Biochemist: The target is a heavy-metal-associated domain-containing protein from a Bacteroidota bacterium: MRAYIIAALFGGTGLWAQLDTIRVKSANIVCQTCRRTIIRGLSTQKGIRHVEVNVAQKTIQVVYRPDKTNPDRIRQAIARLGYDADEVPRDPAAFERLPACCKRPEAHEVGP

The starting nanobody, numbered sequentially along its chain, is: QVQLQESGGGLVQAGGSLRLSCAASGQTSSIDDMGWFRQAPGKEREFVALIDFKLGITYYADSVQGRFTISRDNAETTVYLQMNSLKPEDTAVYYCAADGEDYGGNLWEAKYWGQGTQVTVSS

In silico complex, binder last:
Amino acid sequence: MRAYIIAALFGGTGLWAQLDTIRVKSANIVCQTCRRTIIRGLSTQKGIRHVEVNVAQKTIQVVYRPDKTNPDRIRQAIARLGYDADEVPRDPAAFERLPACCKRPEAHEVGP
Amino acid sequence: QVQLQESGGGLVQAGGSLRLSCAASGQTSSIDDMGWFRQAPGKEREFVALIDFKLGITYYADSVQGRFTISRDNAETTVYLQMNSLKPEDTAVYYCAADGEDYGGNLWEAKYWGQGTQVTVSS
């Protein structure tokens, strides 16, 4: 029983080291500028292949290569952008550098 | 439509510097960001740097942070990549990429791509 046959069955990262998905809750996502910042900032990270941000649901869905990154690194990357990432609190200095519309979370919580 | 043309690639010794340019032409007013990717032989394409025109924010891959600087020309839609302290592992074809008003797109899915410029770093 040789690894070379298993390697052929495992051939190509796209067959076995597939893309994984994580969904992250981030309470301080409040506007489309937040969405743009998160998509651009995460897309720069090694192993990230696709980012979706739902502003209304305050969620970030990240498609990634598990051989290049992992959920903990992804949460830390979100926090470094100034956004809460599940249990990881945002970096306060990064948050203060965000555009003004990203620092007004109460604007989206107010009803009629 | 937008066309991107890279220039400034070449051969340089380790520890040296190069400055890449990417000039955009066509409907350039629709471009909201521009950036650089690179691909070494037998490797997958990887992100290098991005400048977001709307936010004025720059982003860098960890492997180039502190060594590379992306900037833009105020008068033209041209971006530069100043590459300092070059290493042999920086050897790659460097591609310019640009995207427009579609905030749903990812950098890996940028709408416009250049043809690439070769950077070779010798030891």
């Amino acid at each position: 029983m040789r690894a070379y046959i298993i390697a052929a069955l495992f051939g190509g990262t796209g067959l076995w080291a597939q893309l994984d998905t994580i969904r992250v809750k981030s309470a301080n996502i409040v506007c489309q500028t937040c969405r743009r910042t998160i998509i651009r900032g995460l897309s720069t990270q090694k192993g990230i292949r696709h980012v979706e941000v739902n502003v209304a649901q305050k969620t970030i869905q990240v498609v990634y290569r598990p051989d290049k990154t992992n959920p903990d690194r992804i949460r830390q990357a979100i926090a470094r952008l100034g956004y809460d990432a599940d249990e990881v609190p945002r970096d306060p200095a990064a948050f203060e550098r965000l555009p003004a519309c990203c620092k007004r979370p109460e604007a989206h919580e107010v009803g009629p | 439509q937008v066309q991107l043309q890279e220039s400034g690639g070449g051969l340089v010794q380790a520890g040296g510097s190069l400055r890449l340019s990417c000039a955009a032409s066509g409907q350039t007013s629709s471009i909201d960001d521009m950036g650089w990717f690179r691909q070494a032989p037998g490797k997958e394409r990887e992100f290098v740097a991005l400048i977001d025109f709307k936010l004025g924010i720059t982003y860098y891959a960890d492997s180039v942070q502190g060594r590379f600087t992306i900037s833009r020309d105020n008068a033209e839609t041209t971006v530069y990549l100043q590459m300092n302290s070059l290493k042999p592992e920086d050897t790659a074809v460097y591609y310019c990429a640009a995207d427009g008003e579609d905030y749903g797109g990812n950098l890996w899915e940028a709408k416009y791509w250049g043809q690439g410029t070769q950077v070779t770093v010798s030891s």

Where does it sit?

Structural biologist: Against a target helix carrying R36, R40, G41 and S43, the following loop from T44 to I48, and the strand from R49 to V51. The nanobody's CDR1 and CDR2 meet the helix arginines, while CDR3 reaches the loop and strand. All structures here, and all verdicts on whether binding rises, falls or holds, are computed rather than measured.

Biochemist: Each round modifies the parent sequence, the best nanobody so far. Is D99->L, in CDR3, likely to hurt the interaction?

Structural biologist: No, it should help, and it joins the parent sequence. Neither side chain touches the target steadily, so the effect looks indirect, perhaps through loop shape. Elsewhere, binder L55 gains packing on target T33 and R36, while binder L50 loosens from R40.

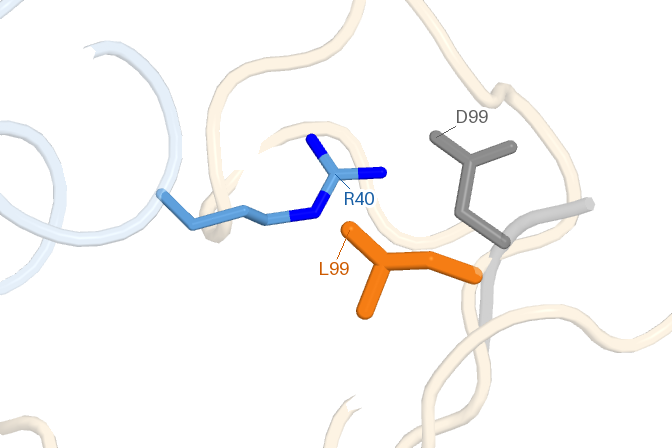
D99->L near target R40, with the old side chain gray, the new one orange and the target blue. The close-ups each come from a single predicted structure, whose polar contacts are dashed; a bond that most other predictions lack is treated as absent in the text.

Biochemist: Do Y59->R, N106->I and E109->N together give better affinity than the parent sequence?

Structural biologist: No, far poorer predicted affinity, with no dependable docking arrangement. In the parent, Y59 in CDR2 rests on target R40 and G41, while in CDR3 N106 hydrogen-bonds to target R49's backbone and E109 grazes H50. Arginine facing arginine might repel, but the three substitutions can't be separated.

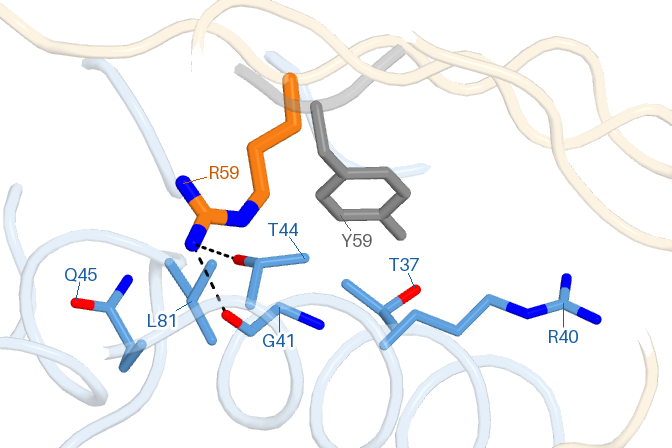
Y59->R beside target R40, G41 and T44.

Biochemist: Before I order G104->M, in CDR3, does it hurt binding?

Structural biologist: No, it's predicted to be essentially neutral, so we keep glycine. Glycine skims target R35 and H50, and methionine only skims R35, I39 and V51. The flexible chain seems to fit without gripping anything.

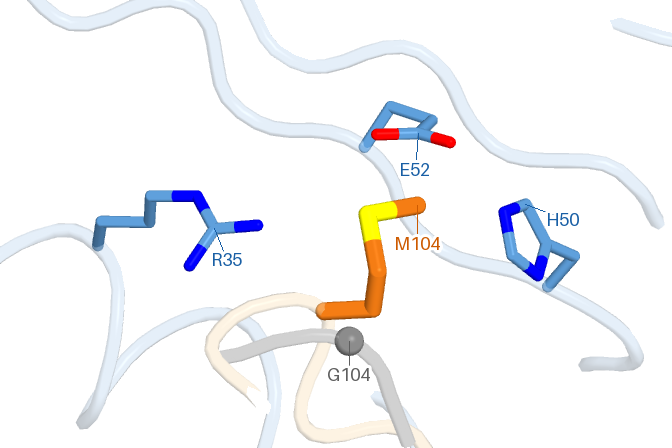
G104->M with target R35, H50 and E52.

Biochemist: Are D33->K, L50->G and L99->F likely to hurt the interaction?

Structural biologist: Yes, probably badly: no convincing complex emerges. The parent's D33, in CDR1, forms salt bridges with target R36 and R40, and its L50, in CDR2, brushes R40. Reversing that charge and stripping away the leucine both look unfavorable, though neither is tested alone.

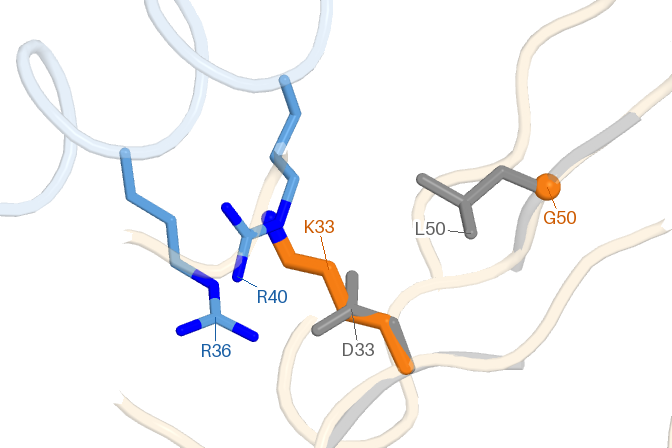
D33->K and L50->G near target R36 and R40, with the variant laid onto the parent's pose.

Biochemist: Do Y59->N, Y103->F and E109->P improve affinity?

Structural biologist: No, it's predicted to be much poorer, again without a reliable placement. Binder Y59 gives up the ring that lies on target R40 and G41. In CDR3, Y103 only grazes target R35 and I39, and E109 grazes H50, but proline could distort the loop. Blame can't be assigned.

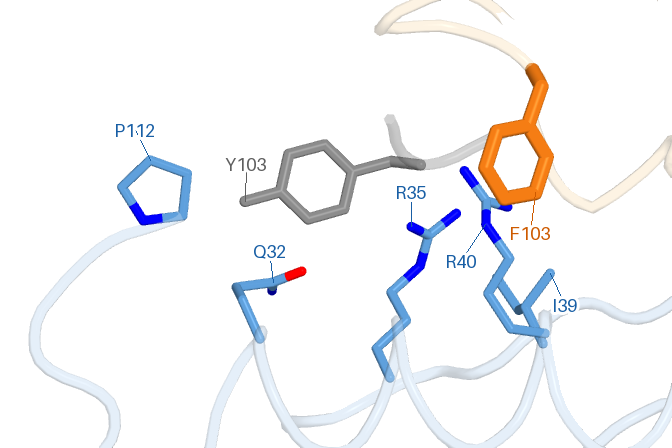
Y103->F near target R35, I39 and R40, with the variant laid onto the parent's pose.

Biochemist: Before I order E101->Q, L107->F and W108->R, all in CDR3, do they hurt binding?

Structural biologist: No, they're predicted to help greatly, and all three carry forward. Where W108 hardly reaches target S43, arginine hydrogen-bonds to the backbone of S43, Q45 and I48. Carbonyls exposed at a helix end suit such a donor. Binder F107 packs on target T44, where leucine covered S43 and T44, and position 101 stays out of steady contact. The arginine is an attractive explanation, but isn't isolated.

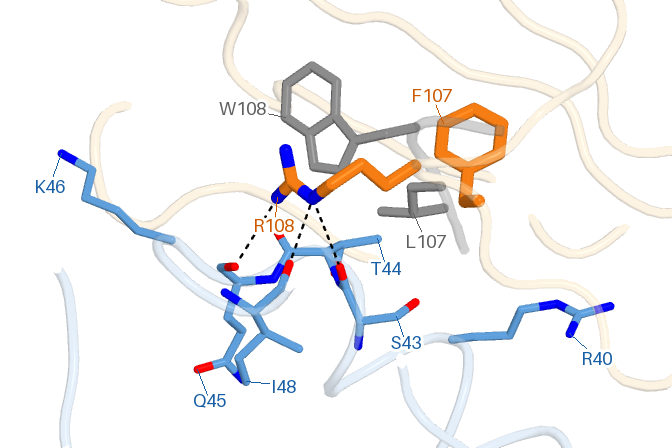
W108->R and L107->F with target S43, T44, Q45 and I48.

Biochemist: Is L99->A likely to hurt the interaction?

Structural biologist: No, it probably stays the same, and leucine remains. Alanine loses only a glancing contact with target R40. The earlier gain may therefore owe more to removing aspartate than to adding leucine.

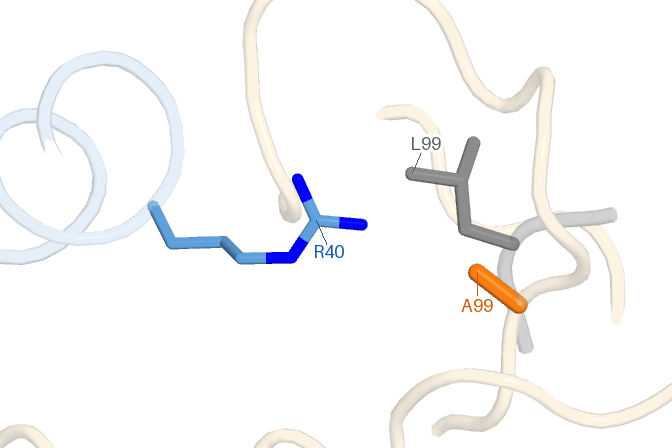
L99->A near target R40.

Biochemist: Does G104->V give better affinity?

Structural biologist: No, far poorer, by prediction. Valine still just skims target R35 and I39, and now R40, but binder R108 loses its bonds to target Q45 and I48. Since methionine was tolerated in an earlier parent, branching close to the backbone may be what strains CDR3.

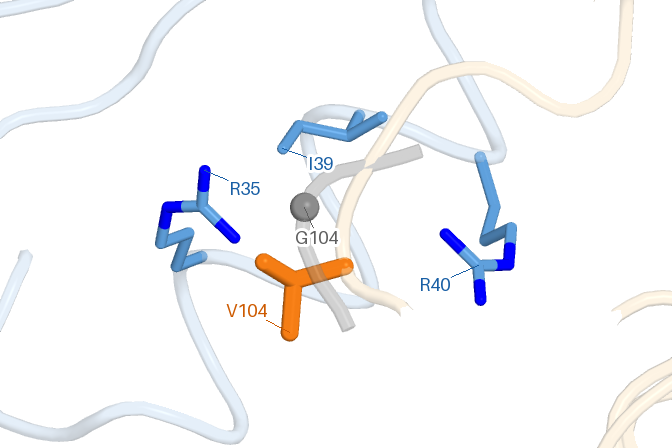
G104->V beside target R35, I39 and R40.

Biochemist: Before I order Y103->D, F107->H and R108->S, do they hurt binding?

Structural biologist: Yes, predicted binding suffers, so they're dropped. Aspartate loses the tyrosine's packing on target Q32 and R36 and its bond to Q32's backbone. Histidine only grazes target S43 and T44. Serine brushes target R49 and seems too short for the arginine's backbone bonds. Any of these could contribute.

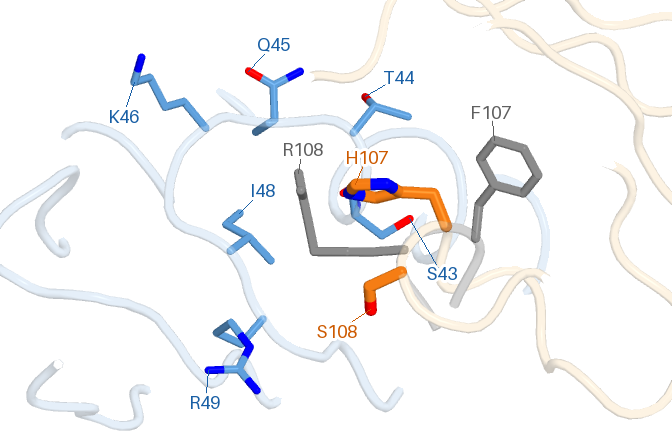
R108->S and F107->H with target S43, T44, Q45, I48 and R49.

Biochemist: Is L99->F by itself likely to hurt the interaction?

Structural biologist: Yes, it likely does. Phenylalanine finds no steady partner, and binder N106 loses its packing on target S43 and H50. With alanine and leucine both acceptable, the ring may be bulky enough to displace the loop.

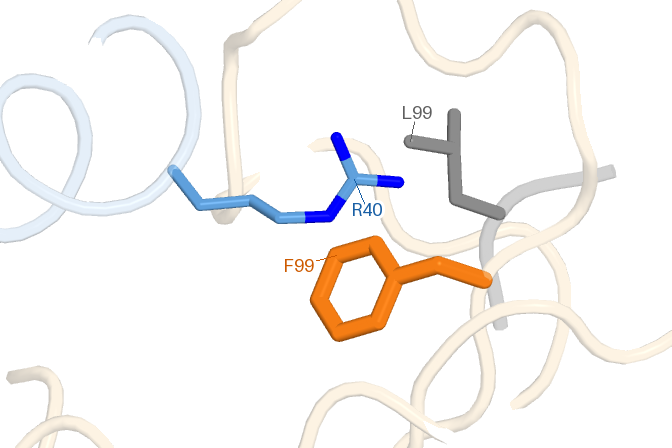
L99->F near target R40.

Biochemist: Does L50->W give better affinity?

Structural biologist: No, much poorer computed affinity. In this parent, leucine packs against target R40, whose long aliphatic stem suits a hydrophobic neighbor. Tryptophan hardly touches it, and binder N106 loses its hold on target H50 and V51. The indole probably doesn't fit.

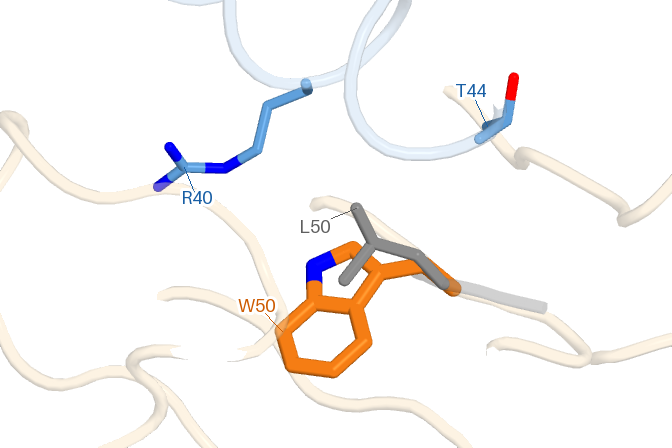
L50->W with target R40 and T44.

Biochemist: Before I order Y59->F, does it hurt binding?

Structural biologist: Yes, predicted binding suffers badly. The ring still lies on target R40 and G41, yet binder L55 slips off target R36, and R108 loses its bonds to Q45 and I48. The hydroxyl evidently matters, though its own contacts don't show why.

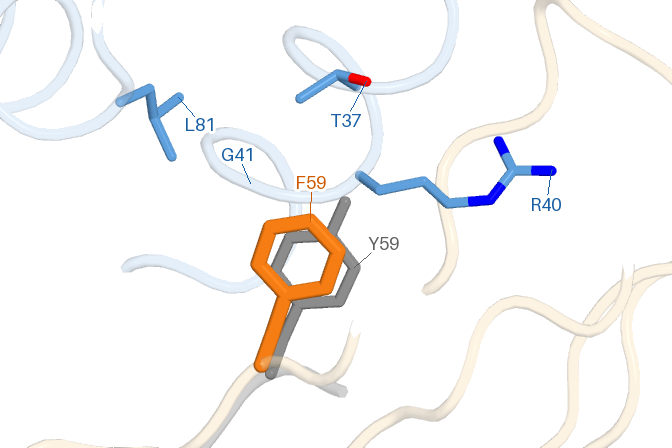
Y59->F beside target T37, R40, G41 and L81.

Biochemist: Is D32->Q, in CDR1, likely to hurt the interaction?

Structural biologist: No, it should help, and it enters the parent sequence. A salt bridge with target R36 becomes a hydrogen bond. With binder D33 and D52 already near the arginines, a neutral amide may ease crowding of negative charge while still engaging R36.

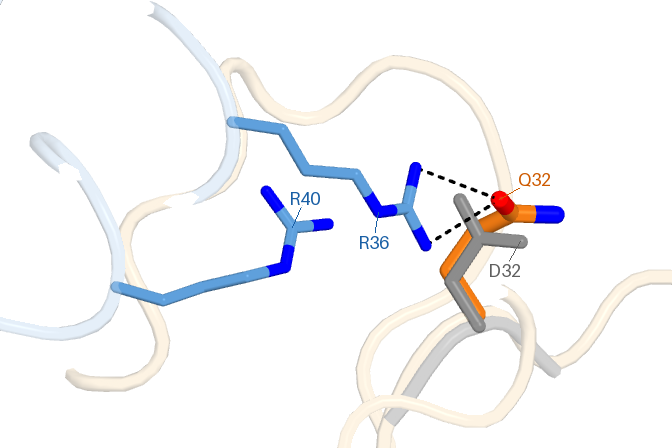
D32->Q with target R36 and R40.

Biochemist: Does reverting with Q101->E give better affinity?

Structural biologist: No, about equal predicted affinity, so glutamine stays. Neither residue holds a target contact. That suggests the earlier triple substitution gained mainly through binder position 107, 108 or both.

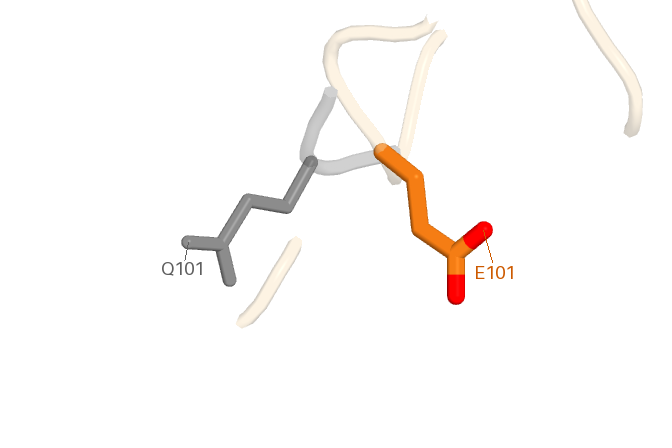
Q101->E, with no target residue close enough to draw.

Biochemist: Before I order Y59->L, does it hurt binding?

Structural biologist: Yes, severely, according to the prediction. Leucine keeps the packing on target R40 but loses G41, and binder R108 lets go of target S43 and Q45. A flat ring can lie close over a helix glycine, but given the phenylalanine result, this position seems to need the whole tyrosine.

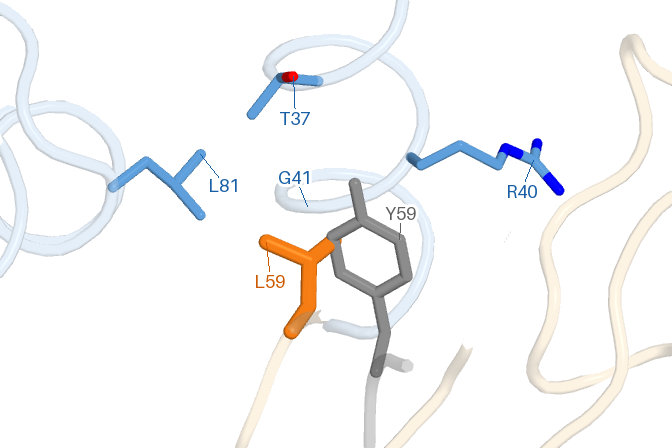
Y59->L beside target T37, R40, G41 and L81.

Biochemist: Is L55->N, in CDR2, likely to hurt the interaction?

Structural biologist: Yes, it likely hurts a great deal. Leucine packs on target T33 and R36, whereas asparagine merely brushes R36. Threonine's methyl and arginine's stem probably form a greasy patch that a polar amide covers poorly.

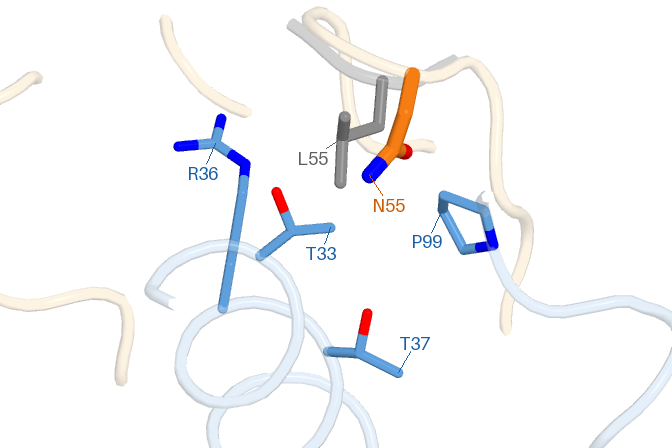
L55->N with target T33, R36, T37 and P99.

Biochemist: With binder Q32 now in place, does L99->A give better affinity?

Structural biologist: No, predicted affinity is again about equal, and leucine is retained. The faint contact with target R40 disappears, as does binder L55's packing on target T33, while binder D62 gains a salt bridge with target R80.

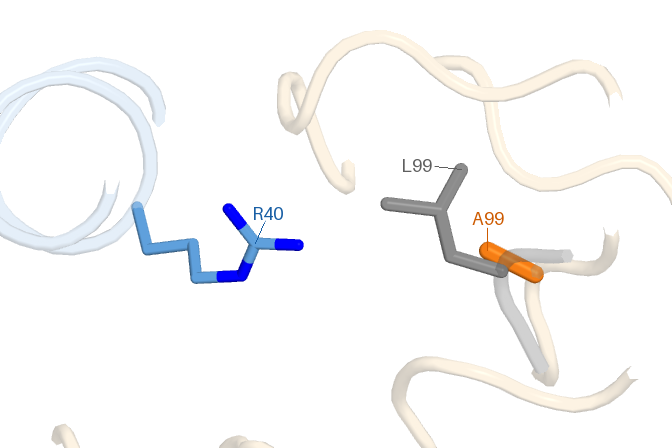
L99->A beside target R40.

Biochemist: Before I order N106->Y, does it hurt binding?

Structural biologist: Yes, predicted binding falls sharply. Asparagine packs on target S43 and H50 and hydrogen-bonds to V51's backbone, a good role for a small amide at a strand edge. Tyrosine instead engages target R40, and the nanobody shifts. Binder D102 gains salt bridges with target R35 and R40, but these apparently can't replace lost bonds, including binder R108's to S43 and Q45 and E109's to H50.

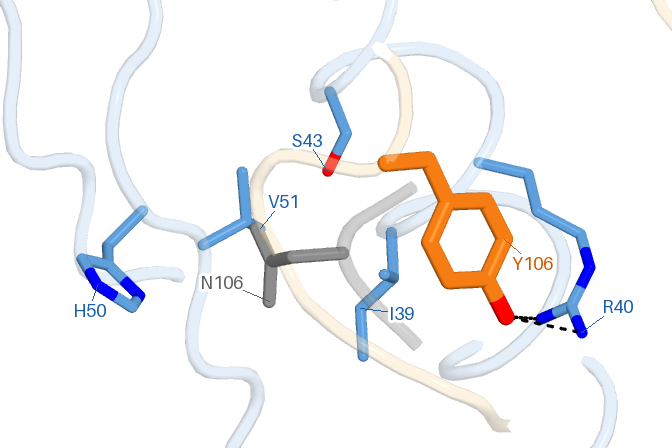
N106->Y with target I39, R40, S43, H50 and V51.

Biochemist: Which design comes out best overall?

Structural biologist: The one carrying D32->Q, D99->L, E101->Q, L107->F and W108->R, predicted to bind far better than the start, with a confidently modelled interface.

Its sequence is: QVQLQESGGGLVQAGGSLRLSCAASGQTSSIQDMGWFRQAPGKEREFVALIDFKLGITYYADSVQGRFTISRDNAETTVYLQMNSLKPEDTAVYYCAALGQDYGGNFREAKYWGQGTQVTVSS

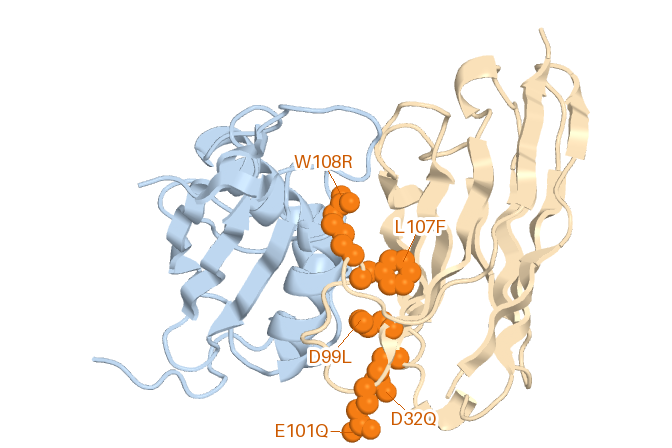
The final complex, with the target pale blue, the binder pale orange and side chains that differ from the start as orange spheres.

Biochemist: What does this target want from a binder?

Structural biologist: Along the helix, the predictions favor combining charge with close packing. Binder D33 and D52 pair with the target's R36 and R40 patch, and neutral Q32 hydrogen-bonds to R36. Binder L50 covers target R40, L55 covers T33 and R36, and Y59, hydroxyl included, lies over R40 and G41.

At the target's loop and strand, they favor backbone hydrogen bonds: from binder R108 to target S43, T44, Q45 and I48, and from the compact N106 to V51. Binder F47 and F107 pack on target T44, while binder E109 bonds to target H50 and framework E44 pairs with R65.

On the binder, they favor alanine or leucine at 99 and accept glutamine or glutamate at 101. They argue against large rings at 50, 99 and 106, valine at 104, asparagine at 55 and replacing Y59. Despite the target's many arginines, more acid isn't automatically better: removing aspartate at either 32 or 99 improves predicted binding.